A lysine near the end of a helix stands out in this binding site, because it offers a partner three things at once: a charged tip, a long hydrocarbon stem and a backbone open to hydrogen bonding. It belongs to our target, an unannotated protein from Agrococcus sp. SL85, or possibly one domain of it.

The target sequence is: MDALINAAPESVVAKPIGTLPALTQDLSLVVSLDVPALELMNTVREGCGELLEDISLTDDYRGSNIAENSKSLTFALRFRAMDRTLTQVEASEARDKAVALASKRFKAEIRA

The starting design, an 88-residue minibinder, is: SVSLRELGRMALRAVRNGVTKRSYRRMLRELARLVRREGRSVMERLYRFLKRRGAPVTYDRKYDIIVLRDYRGRRFALFVSEDDLDDQ

All structures and changes in binding here are computed predictions, and none is confirmed by measurement.

That lysine is the target's Lys104. Its helix also carries a small hydrophobic patch, Ala100 and Leu101, and a charged stretch of Glu93, Asp96 and Lys97. The binder meets this surface with strands, loops and its last helix. Each mutant is built on and compared with the baseline, meaning the best design so far.

The binder's Glu82, in the fourth helix, shares a backbone-to-backbone hydrogen bond with the target's Lys104 and rests against Arg105. How does serine in place of Glu82 affect the bound state? It is predicted to be strongly destabilised, with no reliable binding arrangement. Serine has the same backbone atoms, so the loss may lie in glutamate's reach and negative charge beside these basic residues.

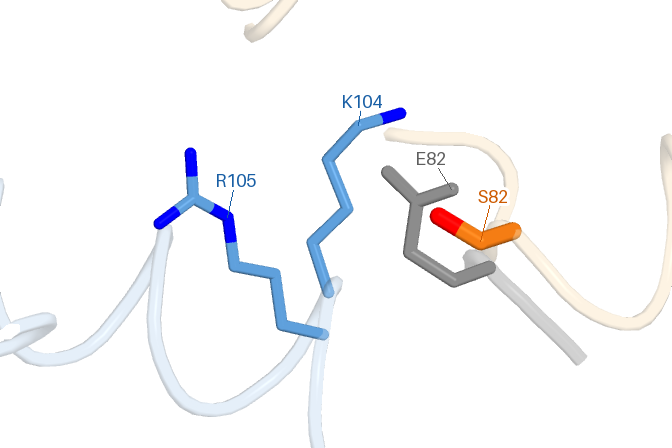
Serine (orange) in place of the binder's Glu82 (gray), with the target's Lys104 and Arg105 in blue. Each close-up shows one of several predicted models, with close polar atoms joined by dashes; the text follows the consensus of the predictions, so the two can differ.

Phe79, in a binder loop, lies against the target's Ser103 and Lys104. What is the verdict on tyrosine in place of Phe79? Very detrimental, according to the prediction. The mutant cannot be placed on the target with any certainty. Tyrosine adds only a hydroxyl, which suggests a close fit with little tolerance for an extra polar group.

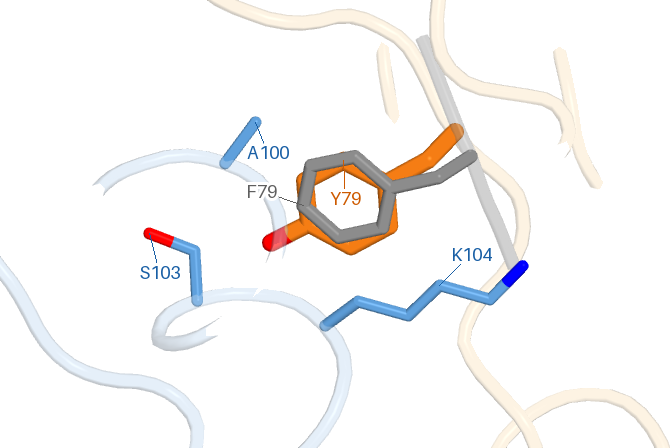
Tyrosine in place of Phe79, with the target's Ala100, Ser103 and Lys104.

Is proline in place of Phe79, the same ring that meets the target's Ser103 and Lys104, likely to hurt the interaction? Yes, it is predicted to hurt badly, and no convincing complex emerges. Proline removes the broad aromatic surface and constrains the loop's backbone, and either could be responsible.

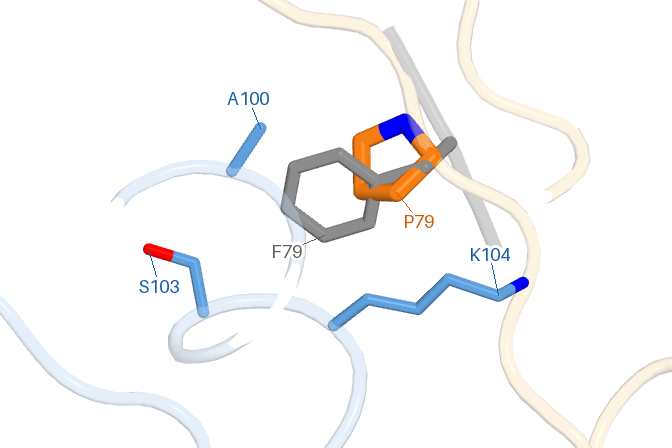
Proline in place of Phe79, overlaid on the baseline's pose, with the target's Ala100, Ser103 and Lys104.

In another binder loop, Tyr63 hydrogen bonds to the target's Glu46 and touches both it and Leu101. Does a mutant with isoleucine in place of Tyr63 lose or gain affinity? It gains predicted affinity and becomes the baseline. Ile63 gives up the hydrogen bond but contacts the target's Glu46, Lys97 and Leu101. Elsewhere, the binder's Asp60 forms a salt bridge with Lys97, while its Val80 loses a backbone hydrogen bond to Lys104. A compact hydrophobic side chain may let this edge of the binder settle more snugly against the helix.

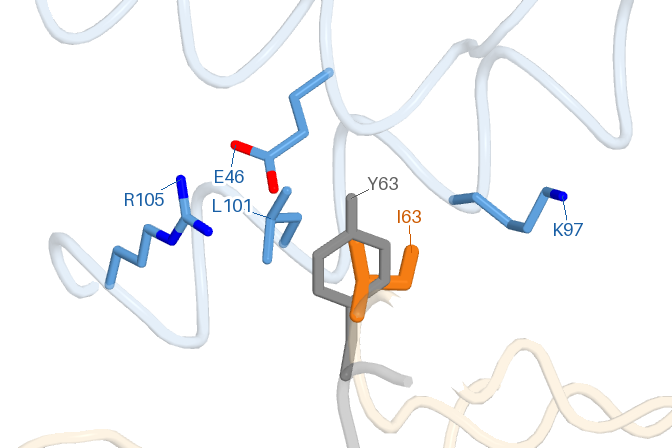
Isoleucine in place of Tyr63, with the target's Glu46, Lys97, Leu101 and Arg105.

With Ile63 against the target's Glu46, Lys97 and Leu101, Arg75 on the binder's third strand lies along the target's Ser92, Glu93 and Asp96, forming a salt bridge with the last. Would tryptophan in place of Ile63, together with lysine in place of Arg75, raise or lower binding? The prediction is that they lower it greatly, leaving no dependable pose. Tryptophan may be too bulky for the loop, but this pair alone cannot tell us which swap does the harm.

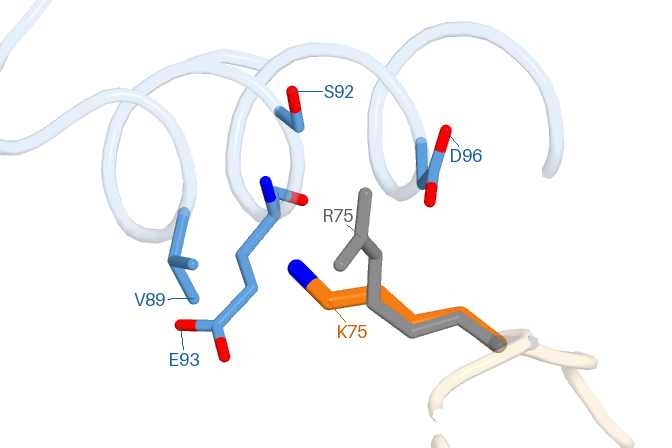
Lysine in place of Arg75, overlaid on the baseline's pose, with the target's Ser92, Glu93 and Asp96.

What does lysine in place of Arg75, the partner of the target's Asp96, do to the bound state on its own? The modelled state is severely destabilised, and its geometry is uncertain. This swap would thus be enough to account for the previous result. Positive charge alone does not satisfy the position, perhaps because the shape and placement of the hydrogen-bonding group matter more.

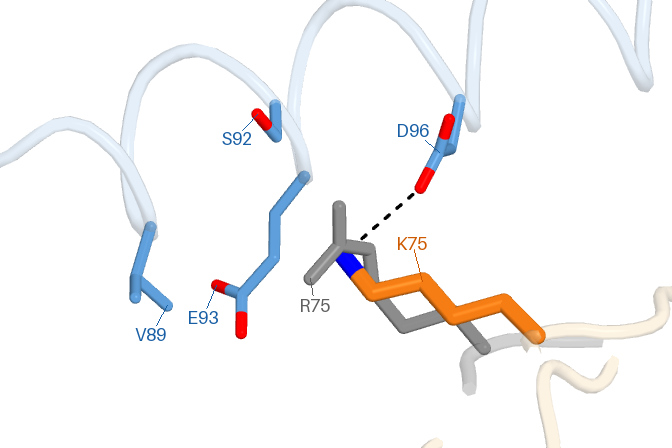
Lysine in place of Arg75, with the target's Val89, Ser92, Glu93 and Asp96.

Thr58, on the binder's first strand, has no lasting contact with the target, and Val67, on the second, only grazes the target's Lys97. The verdict on serine in place of Thr58 plus phenylalanine in place of Val67? About neutral in the prediction, so neither is kept. Ser58 makes no steady contact either, while Phe67 leans on the target's Lys97 and Ala100. That added contact brings the pair no evident benefit.

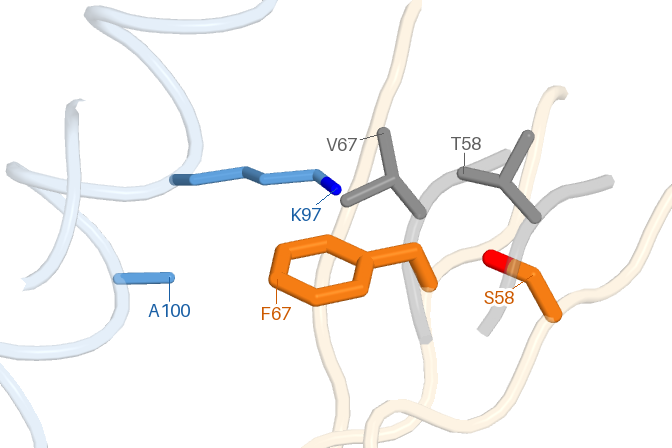
Phenylalanine in place of Val67 and serine in place of Thr58, with the target's Lys97 and Ala100.

Ile65, on the binder's second strand, covers the target's Ala100 and Leu101, while Arg75 pairs with its Asp96. Are tyrosines in place of both Ile65 and Arg75 likely to hurt the interaction? Yes, the expected damage is large, and the binder finds no well-defined seat. Either ring could crowd the helix, though their effects cannot be separated here.

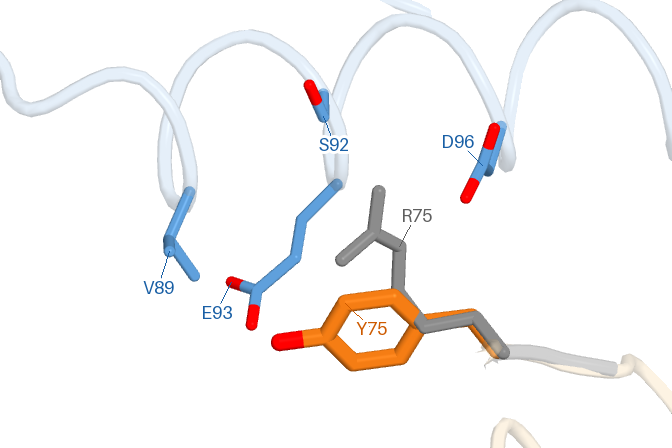
Tyrosine in place of Arg75, overlaid on the baseline's pose, with the target's Ser92, Glu93 and Asp96.

In the current baseline, Phe79 touches the target's Ala100 as well as Ser103 and Lys104. Does leucine in place of Phe79 lose or gain affinity? It loses a great deal of predicted affinity, with no trustworthy pose. Leucine is hydrophobic too, so alongside the tyrosine and proline results, this points to a preference for phenylalanine's particular flat, nonpolar shape.

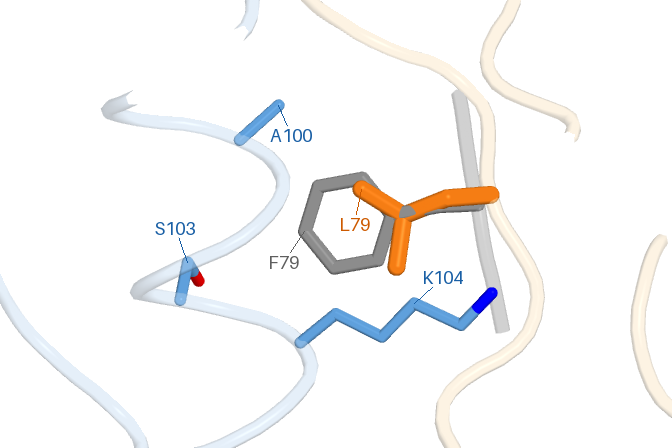
Leucine in place of Phe79, with the target's Ala100, Ser103 and Lys104.

Ala77, on the binder's third strand, just brushes the target's Ala100, which Ile65 covers along with Leu101. Would tyrosines in place of Ile65 and Ala77 be expected to raise or lower binding? Lower it, most likely by a lot. No clear complex is predicted. Two large rings aimed at the same small patch may hold the strands away from the helix, although either might suffice.

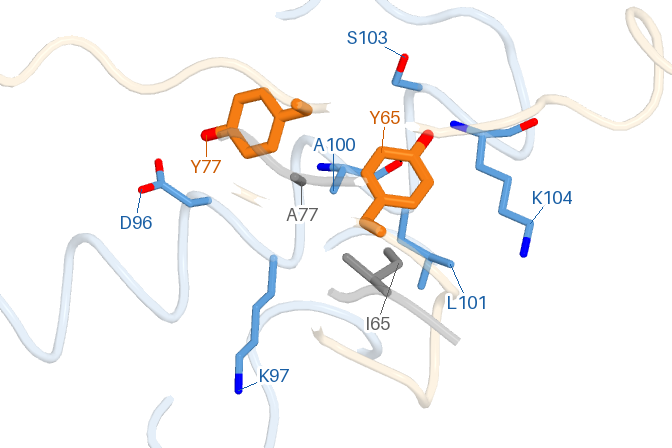
Tyrosines in place of Ile65 and Ala77, with target residues including Lys97, Ala100, Leu101 and Lys104.

Arg69, on the binder's second strand, forms a salt bridge with the target's Glu93, while Ala77 scarcely reaches its Ala100. How do lysine in place of Arg69 and tryptophan in place of Ala77 affect the bound state? It is computed to be far less stable, with no settled arrangement. Crowding by tryptophan is plausible, but lysine's shorter reach could also contribute.

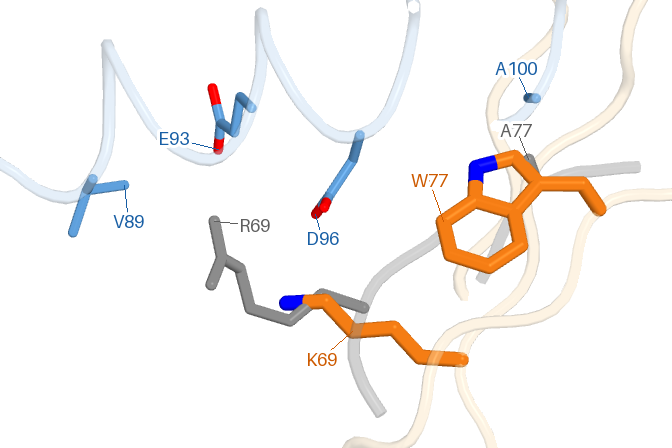
Tryptophan in place of Ala77 and lysine in place of Arg69, with the target's Glu93, Asp96 and Ala100.

And the verdict on glutamate in place of Arg75, which runs along the target's Ser92, Glu93 and Asp96? Highly detrimental, the prediction says, and it offers no credible pose. The swap would bring a negative charge toward two acidic target residues, so repulsion is a reasonable guess.

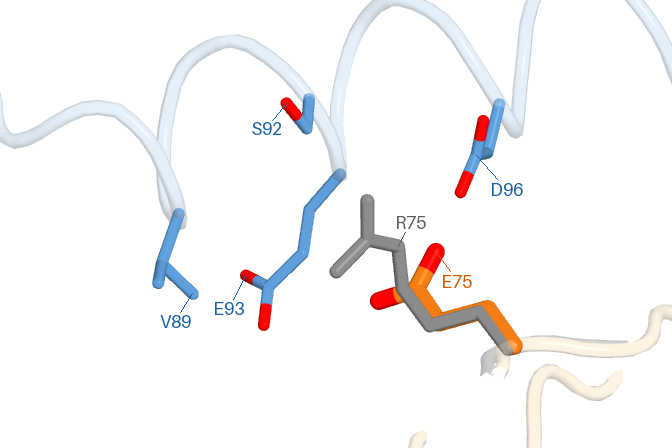
Glutamate in place of Arg75, overlaid on the baseline's pose, with the target's Ser92, Glu93 and Asp96.

The binder's Val67 makes only glancing contact with the target's Lys97. Is aspartate in place of Val67 likely to hurt the interaction? Yes, it is predicted to hurt severely. Asp67 holds no steady contact with the target, despite the nearby lysine. Aspartate is generally a poor fit for strands and costly to shield from water, and either drawback may apply here.

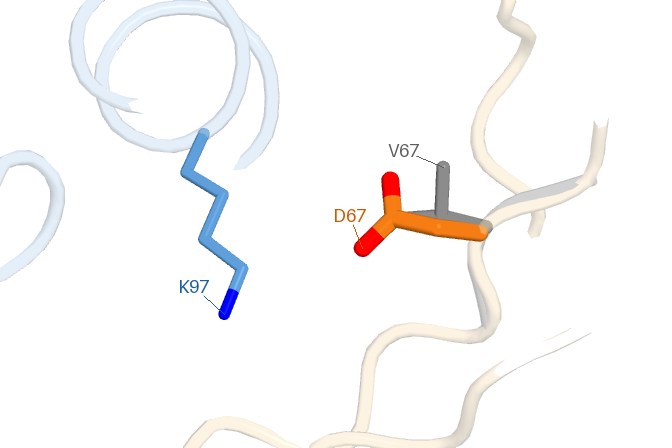
Aspartate in place of Val67, with the old binder overlaid on the new pose and the target's Lys97 shown.

Ala32, in the binder's second helix, has no regular target contact, whereas Ile63 touches the target's Glu46, Lys97 and Leu101. With arginine in place of Ala32 and tyrosine in place of Ile63, is affinity lost or gained? Predicted affinity drops sharply. Arg32 does not engage the target. Tyr63 recovers its hydrogen bond to Glu46 and adds a backbone hydrogen bond with the target's Lys104, but its contact with Lys97 disappears, as does the salt bridge from the binder's Asp60. Given the earlier single swap at position 63, tyrosine is the likelier cause.

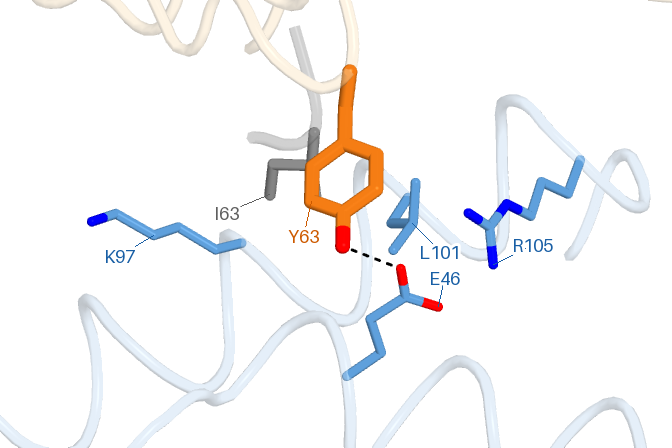
Tyrosine in place of Ile63, with the target's Glu46, Lys97, Leu101 and Arg105.

The binder's Thr58 still has no steady partner, and its Arg75 still bridges to the target's Asp96. Would serine in place of Thr58 with asparagine in place of Arg75 raise or lower binding? They are predicted to raise it, and both enter the baseline. Asn75 sits against Asp96 and hydrogen bonds to it, while Ser58 hydrogen bonds to the target's Glu93, which loses its salt bridge with the binder's Arg69. The binder's Val67 now rests on Lys97. Shorter polar side chains may let the strands approach the helix more closely, but neither swap is tested alone, so the credit stays with the pair.

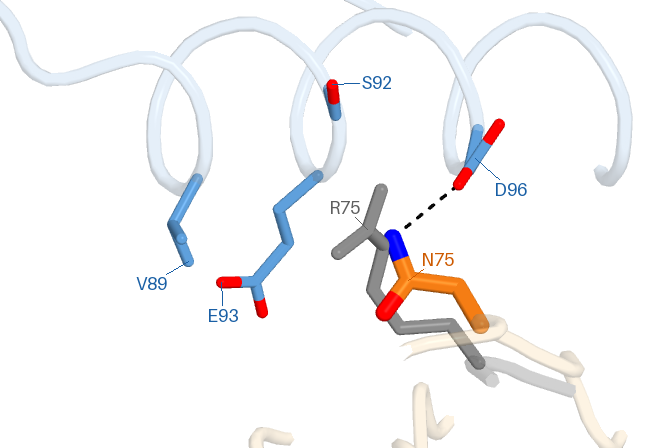
Asparagine in place of Arg75, with the target's Val89, Ser92, Glu93 and Asp96.

With that valine now against the target's Lys97, what is the impact of methionine in place of Val67 on the bound state? The modelled state is stabilised, and the swap is carried forward. Met67 reaches both Asp96 and Lys97 on the target, although Ser58 loses its hydrogen bond to Glu93 and Ile63 its contact with the target's Glu46. A flexible nonpolar chain may follow this surface better than aspartate or a rigid ring, though those were tried on an earlier baseline.

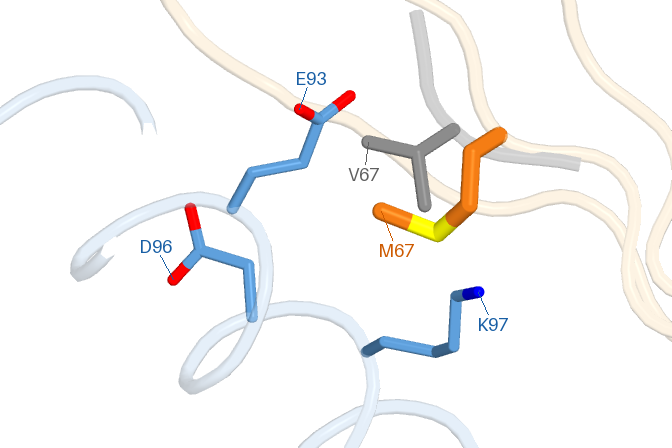
Methionine in place of Val67, with the target's Glu93, Asp96 and Lys97.

The binder's Ile63 now lies against the target's Lys97 and Leu101. What is the verdict on glutamate in place of Ile63? Strongly detrimental, as computed. Glu63 keeps the Leu101 contact and gains a salt bridge with the target's Arg105 and a backbone hydrogen bond with Lys104, but it sits close to the target's negatively charged Glu46. Binder positions 60, 63 and 67 all let go of Lys97, and Ala77 takes over from Phe79 in touching Ala100. The new charge seems to draw the binder into a less favorable position.

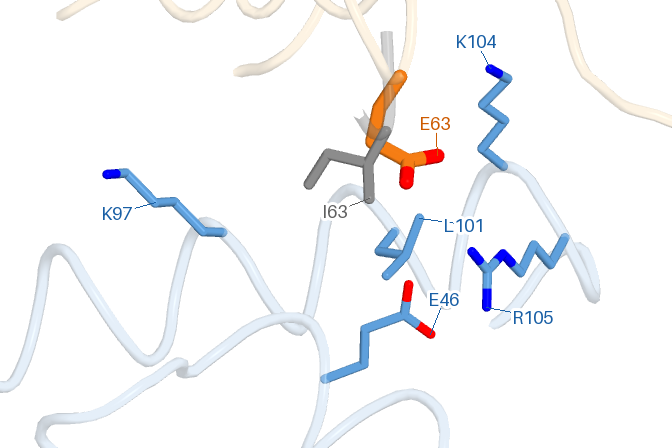
Glutamate in place of Ile63, with the target's Glu46, Lys97, Leu101, Lys104 and Arg105.

Ser81, in a binder loop, skims the target's Lys104, and Asp83, in the fourth helix, lies against the target's Lys107 in a salt bridge. Are alanine in place of Ser81 and histidine in place of Asp83 likely to hurt the interaction? No, they are predicted to help, and both are kept. Ala81 remains at the fringe of Lys104, and His83 touches Lys107 without the salt bridge. These contacts do not explain the gain, and either swap could be behind it.

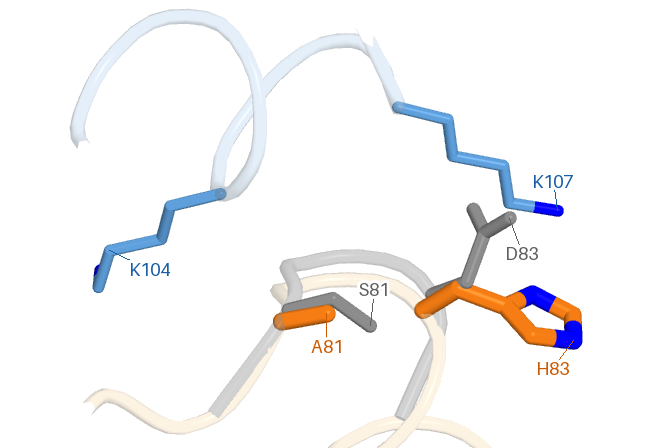
Histidine in place of Asp83 and alanine in place of Ser81, with the target's Lys104 and Lys107.

That mutant is the best design overall, carrying Ser58, Ile63, Met67, Asn75, Ala81 and His83. It is predicted to bind far better than the starting design, and its interface is modelled with confidence.

Its sequence is: SVSLRELGRMALRAVRNGVTKRSYRRMLRELARLVRREGRSVMERLYRFLKRRGAPVSYDRKIDIIMLRDYRGRNFALFVAEHDLDDQ

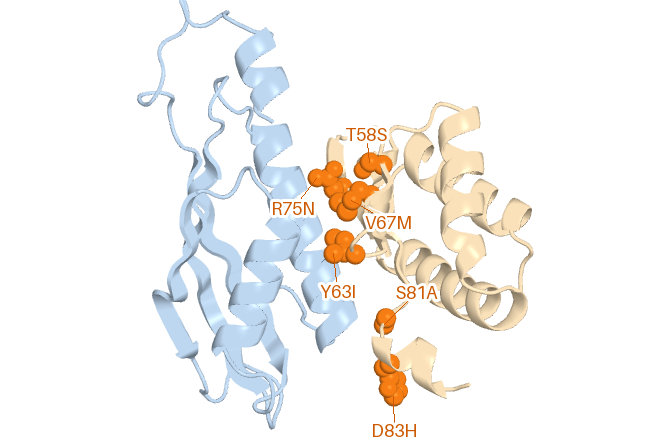
The final complex, with the target in pale blue, the binder in pale orange and side chains that differ from the start as orange spheres.

So what does this target want from a binder? The predictions favor a closely fitted nonpolar strip along its helix. The binder's Ile63 meets the target's Glu46, Lys97 and Leu101, Ile65 covers Ala100, Leu101 and Lys104, and flexible Met67 lies across Asp96 and Lys97. Position 79 favors phenylalanine, against the target's Ala100, Ser103 and Lys104, over every alternative tried.

Around that strip, they favor well-placed polar groups: the binder's Asp60 in a salt bridge with Lys97, and its Asn75, introduced alongside Ser58, hydrogen bonded to Asp96. Position 82 favors glutamate, which in the final model holds the target's Lys104 by both backbone and salt bridge while resting on Arg105. Histidine at 83, paired with alanine at 81, suits the edge by the target's Lys107.

The predictions argue against acidic side chains at binder positions 63, 67 and 75, tyrosine at 63, lysine at 75 and serine at 82. Large aromatics at 65 and 77 also look risky, though they appear only in double swaps. An extra hydrogen bond or salt bridge is a poor trade in these models when it comes at the cost of the contacts around the target's Lys97.